The target was an archaeal SUF system NifU family Fe-S cluster assembly protein, possibly a single domain of it: MSEQDQLTEEQEIYKENIIDHYKNPHNKCKLKNSTHTEKGINPMCGDHIVIYLHVTNDTITDVSFEGDGCAISQASISLLTDAIKGKKVTDALKLTESDIYELLGIPISHTRRKCALLSLTTLKKALE

The starting binder was a 112-residue nanobody: EVQLVESGGGLVQAGGSLRLSCVASGILISRYAMAWYRQPPGNERDWVATIAGRLILYADSVKGRFTVSRDNAKNTLYLQMNSLEPEDTATYYCWDQYNDIWGQGTLVTVSS

A model of the two together, with the target as the first chain:
Amino acid sequence: MSEQDQLTEEQEIYKENIIDHYKNPHNKCKLKNSTHTEKGINPMCGDHIVIYLHVTNDTITDVSFEGDGCAISQASISLLTDAIKGKKVTDALKLTESDIYELLGIPISHTRRKCALLSLTTLKKALE
Amino acid sequence: EVQLVESGGGLVQAGGSLRLSCVASGILISRYAMAWYRQPPGNERDWVATIAGRLILYADSVKGRFTVSRDNAKNTLYLQMNSLEPEDTATYYCWDQYNDIWGQGTLVTVSS
């Protein structure tokens, strides 16, 4: 099994996953008793999100978001909220730009970087 | 209905290795964030690792010793545990974070 064949199959899976998270987002709602709320805006294309967190004893016990934007920005926050639910704030703060690209699973062009990273920058602002 | 079944636990000497499996039905594990947790005797469940997309996150206590992987064709999540220590003794659970479904757990005992 060649590396090229595996990457092609893997890219298809993650492209479909992005489309699914865009059309059927996880955790997209207002959080009733959030302890942290933060807005994020991508001024280049008008993507926007609001992240809501409930934090107890350094643990993110619940998380949600609202927003609109391109498929990449919306799938990114949908996937990120799944990844951080139940995690320590300190672990969430260690997330990097590379981690977001791995979360999406496809190559992200230079022009799409701000779309992809809106989720992470907003999360880090919410937690600071 | 979503079900998760862990297996592969057992008794192992310190320094040894085990590979745990979590077989899922009712969901496609490639679509969901999945996690491993462990519950030491008499204690609360502790997070071990999470896999979402290509992203894999580990608790500091297991980083470098444990490896998560999945086999989409078998719909199975794995936890490879190397360099085991007595402090790793626990019941290990897999968790579907989206549906909030836990497996029944598999016991790992590490003797000195």

The site was largely helical and acidic. The binder's CDR2 lay against target Glu10, Tyr14 and the stretch from Leu95 to Gly105, its CDR1 and CDR3 reached target His26 and Asp82, and its framework met target Lys87 and Lys94. Numbering is sequential along each chain and follows no antibody scheme.

Every structure and binding effect described here was computed, not measured. Each variant added one mutation to the template, the best design up to that point, and was compared with it.

## Variant 1: p.Arg54His

The p.Arg54His variant was predicted to bind the target far worse. In CDR2, Arg54 had formed salt bridges with target Glu10 and Glu102 while lying against Tyr14 and Gly105. The variant could not be placed reliably, but a shorter, mostly neutral histidine would presumably struggle to bridge those carboxylates. Arginine stayed.

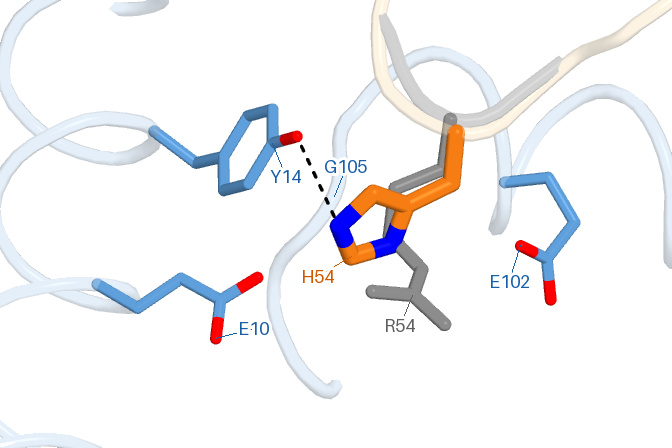
The p.Arg54His site, with the old side chain gray, the new one orange, and target Glu10, Tyr14, Glu102 and Gly105 blue. These views use one predicted model apiece and draw its polar contacts as dashes; only those that persist from model to model count as bonds in the text.

## Variant 2: p.Tyr98Leu

With p.Tyr98Leu, recognition of the target was expected to deteriorate. Tyr98 in CDR3 had rested against target His26, a loop residue. No trustworthy pose emerged with leucine, so it is only an inference that a branched aliphatic group suited the imidazole less than a flat ring did. The template was unchanged.

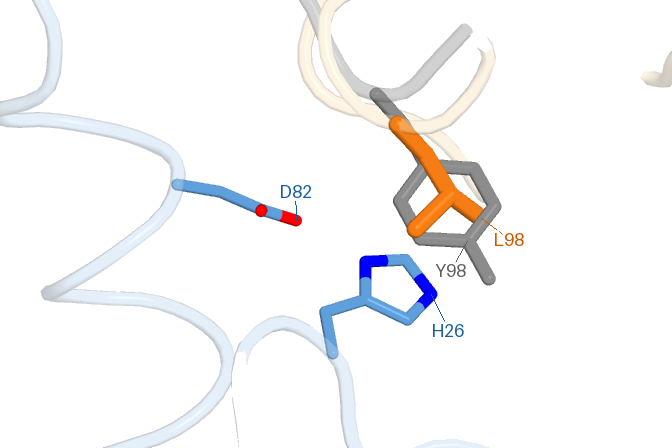
The p.Tyr98Leu mutation beside target His26 and Asp82.

## Variant 3: p.Leu55Val

Predicted affinity for the p.Leu55Val variant fell sharply. Leu55 in CDR2 had fitted against target Asp99, Glu102 and Leu103 along a helix. Valine is shorter and branches closer to the backbone, so it may have failed to reach that surface, though its placement was too uncertain to tell. Leucine was retained.

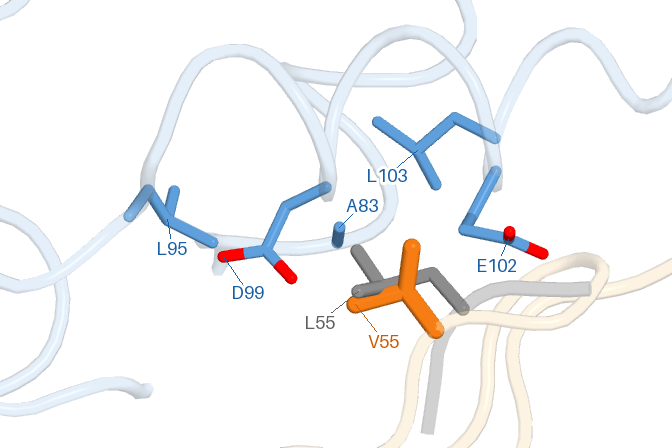
The p.Leu55Val mutation among target Leu95, Asp99, Glu102 and Leu103.

## Variant 4: p.Ser30Ile

As a result of p.Ser30Ile, computed affinity increased greatly. Ser30 in CDR1 had only grazed target Ile13 and Asn17, whereas isoleucine packed against Glu10, Ile13 and Tyr14. Those residues share a helical face, and covering its nonpolar surface with a larger hydrophobic side chain probably explained the gain. This variant became the template.

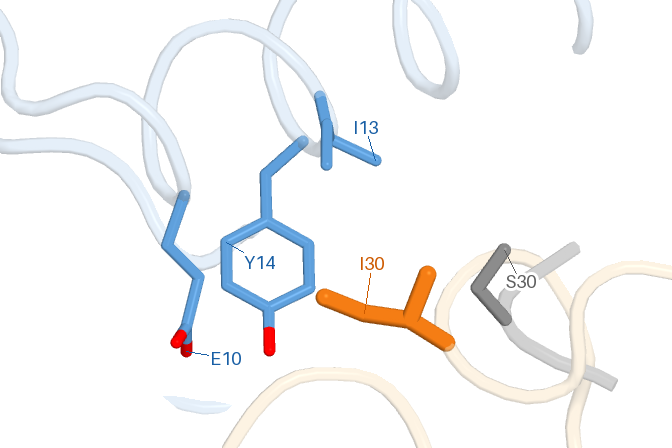
The p.Ser30Ile mutation with target Glu10, Ile13 and Tyr14.

## Variant 5: p.Ala52Trp

The p.Ala52Trp variant's modelled engagement with the target faded severely. Ala52 in CDR2 had made only glancing contact with target Glu102 and Leu103, but light contact need not mean spare room. The bulky indole may have crowded the interface, although there was no dependable pose to confirm it. Alanine stayed.

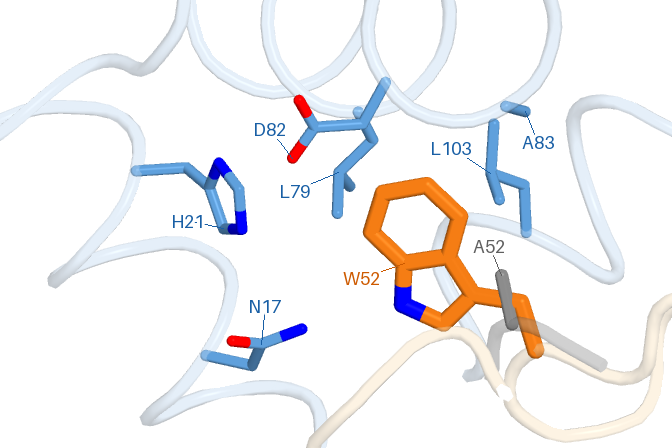
The p.Ala52Trp mutation amid target Asn17, His21, Leu79, Asp82 and Leu103.

## Variant 6: p.Gln97Asp

Here p.Gln97Asp kept predicted binding about steady. Gln97 in CDR3 had hydrogen-bonded to the backbone of target Asp82, which the shorter aspartate scarcely reached. That bond therefore seemed to contribute little, perhaps because water could satisfy the same groups. The mutation was not carried forward.

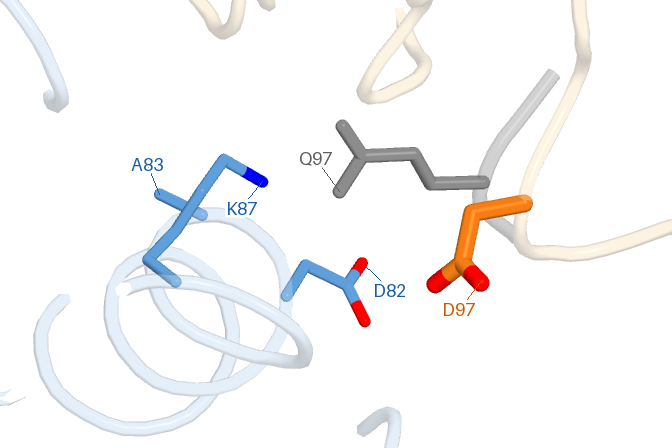
The p.Gln97Asp mutation near target Asp82, Ala83 and Lys87.

## Variant 7: p.Tyr98Gln

The p.Tyr98Gln variant was predicted to bind worse. Glutamine still lay against target His26, as tyrosine had, so the contacts alone did not explain the loss. As with leucine, the missing aromatic ring was a plausible cause. The template kept Tyr98.

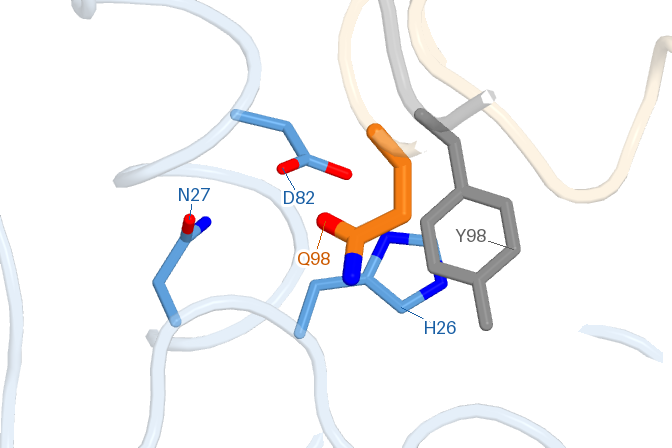
The p.Tyr98Gln mutation with target His26, Asn27 and Asp82.

## Variant 8: p.Arg54Tyr

With p.Arg54Tyr, recognition was expected to deteriorate markedly. Tyrosine preserved the packing against target Tyr14, Glu102 and Gly105 and the main-chain hydrogen bond to Glu102, and it added packing and a hydrogen bond with Glu10. It lost the salt bridge to Glu102, however, suggesting that positive charge mattered more here than extra neutral contacts. Arginine was retained.

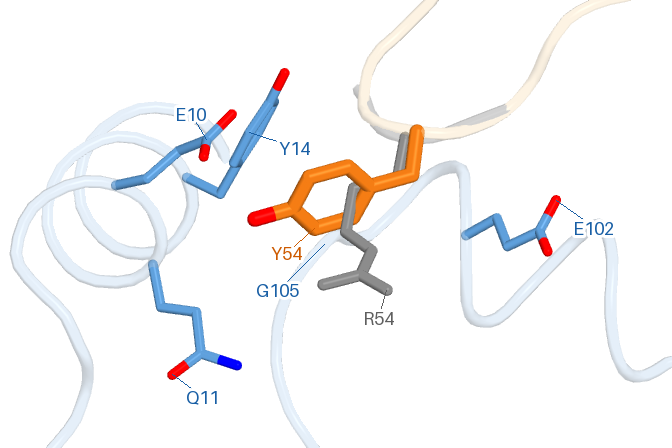
The p.Arg54Tyr mutation among target Glu10, Tyr14, Glu102 and Gly105.

## Variant 9: p.Arg31Tyr

Predicted affinity for the p.Arg31Tyr variant stayed about the same. Arg31 in CDR1 had made a salt bridge with target Glu16 and, through its backbone, a hydrogen bond to Asn17. Tyrosine instead leaned on Ile13 and Asn17. Either the exchange was even or neither set of contacts counted for much. The template stood.

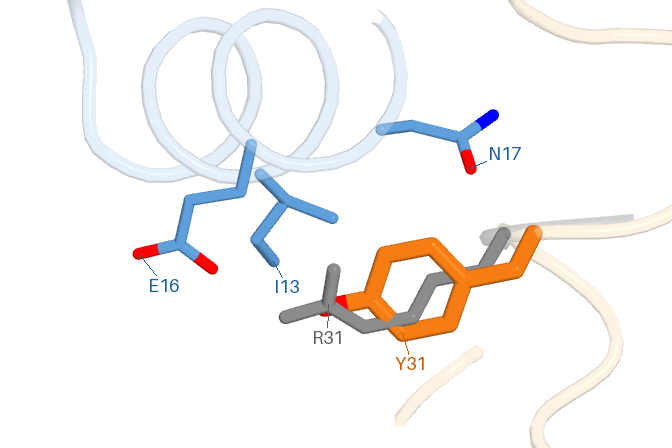
The p.Arg31Tyr mutation beside target Ile13, Glu16 and Asn17.

## Variant 10: p.Gly53Asn

As a result of p.Gly53Asn, modelled affinity increased. Gly53 in CDR2 had merely brushed target Tyr14, Glu102 and Leu103. Asparagine packed against Tyr14 and Leu103 and hydrogen-bonded to Asn17 and the Leu103 backbone. Its compact amide apparently filled a gap between two helical segments while finding a polar partner on each. Asn53 joined Ile30 in the template.

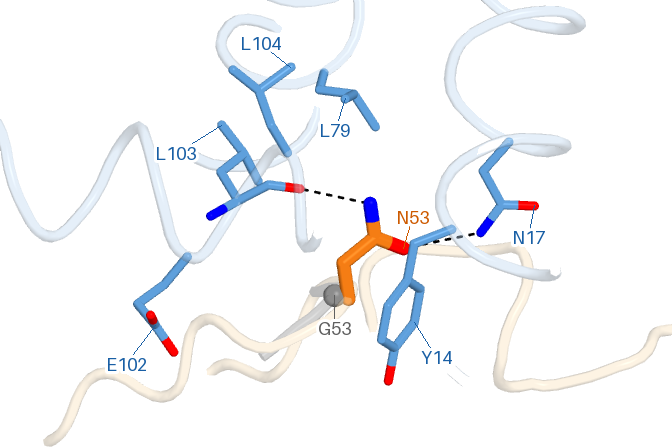
The p.Gly53Asn mutation with target Tyr14, Asn17, Glu102 and Leu103.

## Variant 11: p.Arg54Tyr with Asn53

On the new template, the p.Arg54Tyr variant's predicted engagement faded steeply. Tyrosine kept arginine's packing partners and added target Glu10 and Gln11, while binder Arg31 gained contact with target Asn17. The Glu102 salt bridge was again lost, which strengthened the case for a cation at this acidic patch. Arg54 stayed.

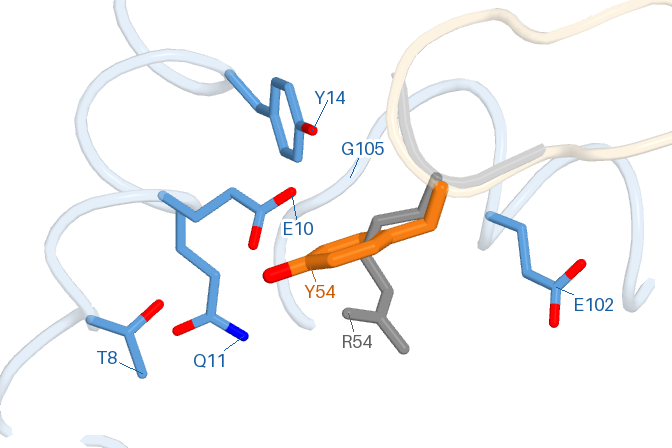
The p.Arg54Tyr mutation near target Glu10, Gln11, Tyr14 and Glu102.

## Variant 12: p.Gln97Pro

Here p.Gln97Pro raised predicted binding. Proline gave up the hydrogen bond to the backbone of target Asp82 and only skimmed Asp82 and Lys85. Elsewhere, binder Trp95 settled against target Lys85 and Gly86, and binder Arg31 against target Asn17, while binder Thr50 lost its packing with target Lys87.

Aspartate had shed the same hydrogen bond without benefit, so the gain may have come from proline's ring constraining CDR3 in a shape that presented Trp95 better. Pro97 entered the template.

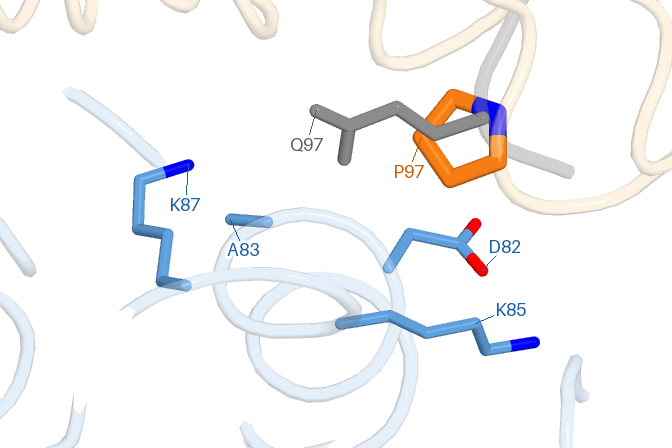
The p.Gln97Pro mutation with target Asp82, Ala83, Lys85 and Lys87.

## Variant 13: p.Arg31Leu

The p.Arg31Leu variant was predicted to bind about as well as the template. Leucine lost the salt bridge to target Glu16 but still lay against Asn17, hydrogen-bonding to it through the main chain. Binder Ile30 and Asn53 also lost their hydrogen bonds to target Asn17, so that polar network appeared adaptable. The mutation was not kept.

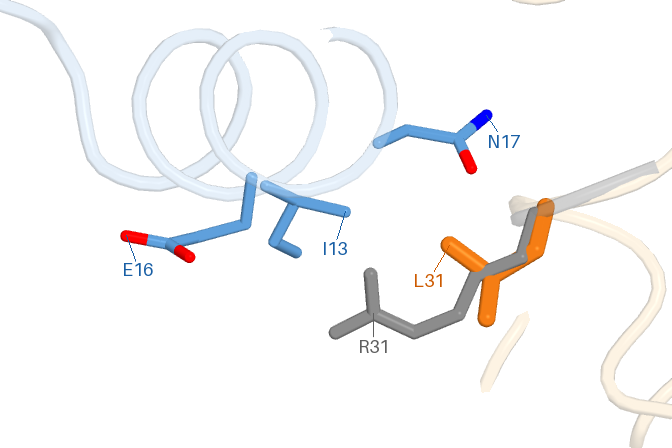
The p.Arg31Leu mutation next to target Ile13, Glu16 and Asn17.

## Variant 14: p.Tyr32Arg

With p.Tyr32Arg, recognition was expected to continue essentially unaltered. Tyr32 in CDR1 had rested on target His26, which arginine hardly contacted, while binder Asn53 gained a hydrogen bond to the backbone of target Leu104. The ring was perhaps dispensable, or the new bond offset its loss. The template kept tyrosine.

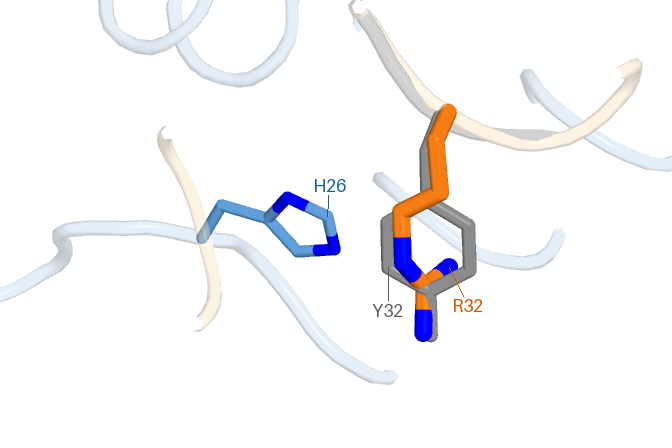
The p.Tyr32Arg mutation beside target His26.

## Variant 15: p.Tyr98Gln with Pro97

Predicted affinity for the p.Tyr98Gln variant went down on this template too. Glutamine maintained the packing against target His26 and even added a hydrogen bond to it, but binder Trp95 lost its contact with target Gly86. A polar bond seemed a poor replacement for the broad face of a ring. Tyr98 remained.

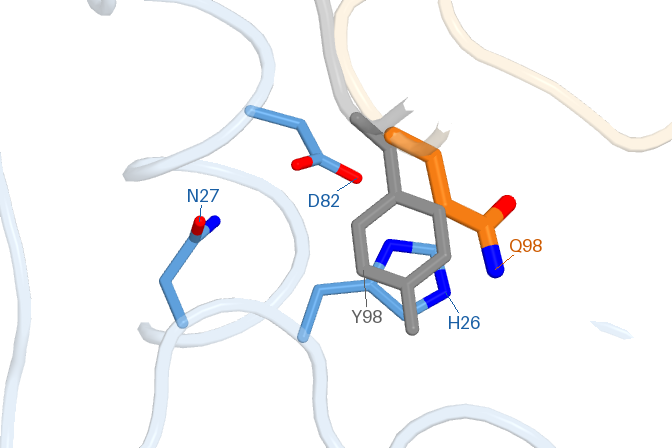
The p.Tyr98Gln mutation near target His26, Asn27 and Asp82.

## Variant 16: p.Arg31Asn

After p.Arg31Asn, computed affinity roughly held. Arginine's salt bridge to target Glu16 and its hydrogen bond and packing with Asn17 gave way to faint contacts with Asn17 and His21. With so little gained in exchange, binder position 31 probably contributed little, as is common for salt bridges open to solvent. The template was unchanged.

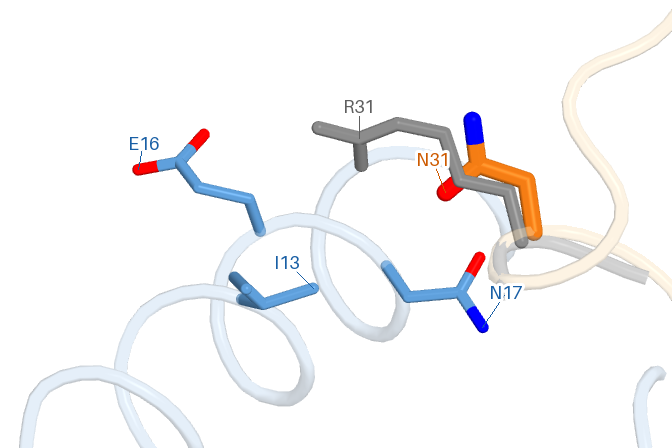
The p.Arg31Asn mutation with target Ile13, Glu16 and Asn17.

## Variant 17: p.Tyr98Phe

Here p.Tyr98Phe kept modelled binding about level. Phenylalanine sat against target His26 as tyrosine had. Set beside the losses with leucine and glutamine, this suggested that the aromatic ring mattered and the hydroxyl was optional. The mutation was not adopted.

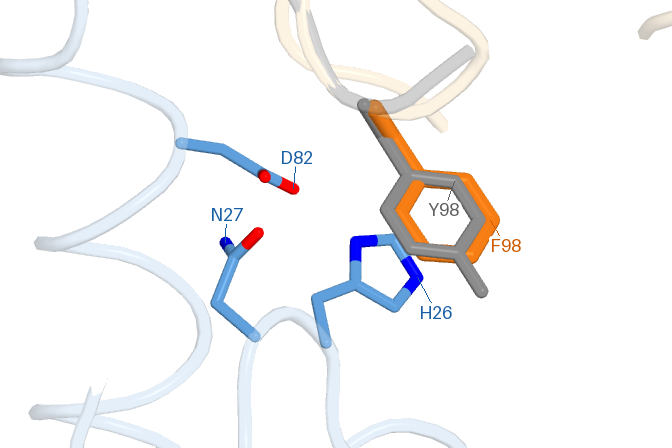
The p.Tyr98Phe mutation alongside target His26, Asn27 and Asp82.

## The final design and the target's preferences

The best design carried p.Ser30Ile, p.Gly53Asn and p.Gln97Pro. Its interface was modelled with confidence, and it was predicted to bind far better than the starting nanobody.

Its sequence was: EVQLVESGGGLVQAGGSLRLSCVASGILIIRYAMAWYRQPPGNERDWVATIANRLILYADSVKGRFTVSRDNAKNTLYLQMNSLEPEDTATYYCWDPYNDIWGQGTLVTVSS

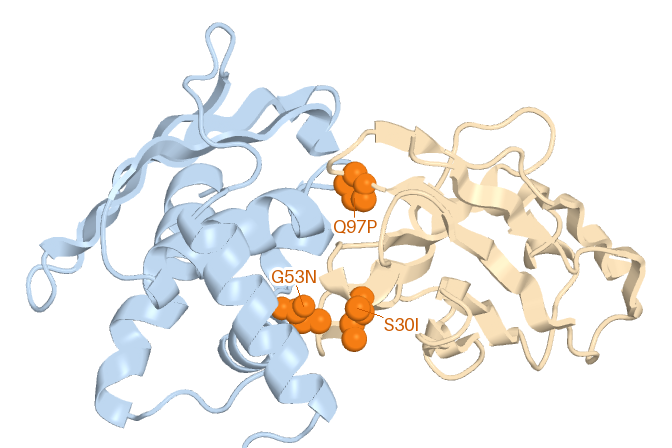
The whole final complex, with the target pale blue, the binder pale orange and the side chains that differ from the start as orange spheres.

The predictions favored an interface built on binder positions 30, 53 to 55 and 98. They preferred hydrophobic isoleucine at 30 against target Ile13 and Tyr14, a compact amide at 53 between target Tyr14 and Leu103, positively charged arginine at 54 paired with target Glu102, and leucine's reach at 55. In CDR3 they favored an aromatic ring at 98 against target His26, and proline at 97, which probably acted through the shape of the loop. Binder position 31 tolerated every replacement tried, and position 32 accepted arginine.

By the same predictions, the changes to avoid were tryptophan's bulk at 52, a neutral ring in place of the charge at 54, the shorter valine at 55, and a nonaromatic side chain at 98. Extra hydrogen bonds did not make up for losing either the charge at 54 or the ring at 98.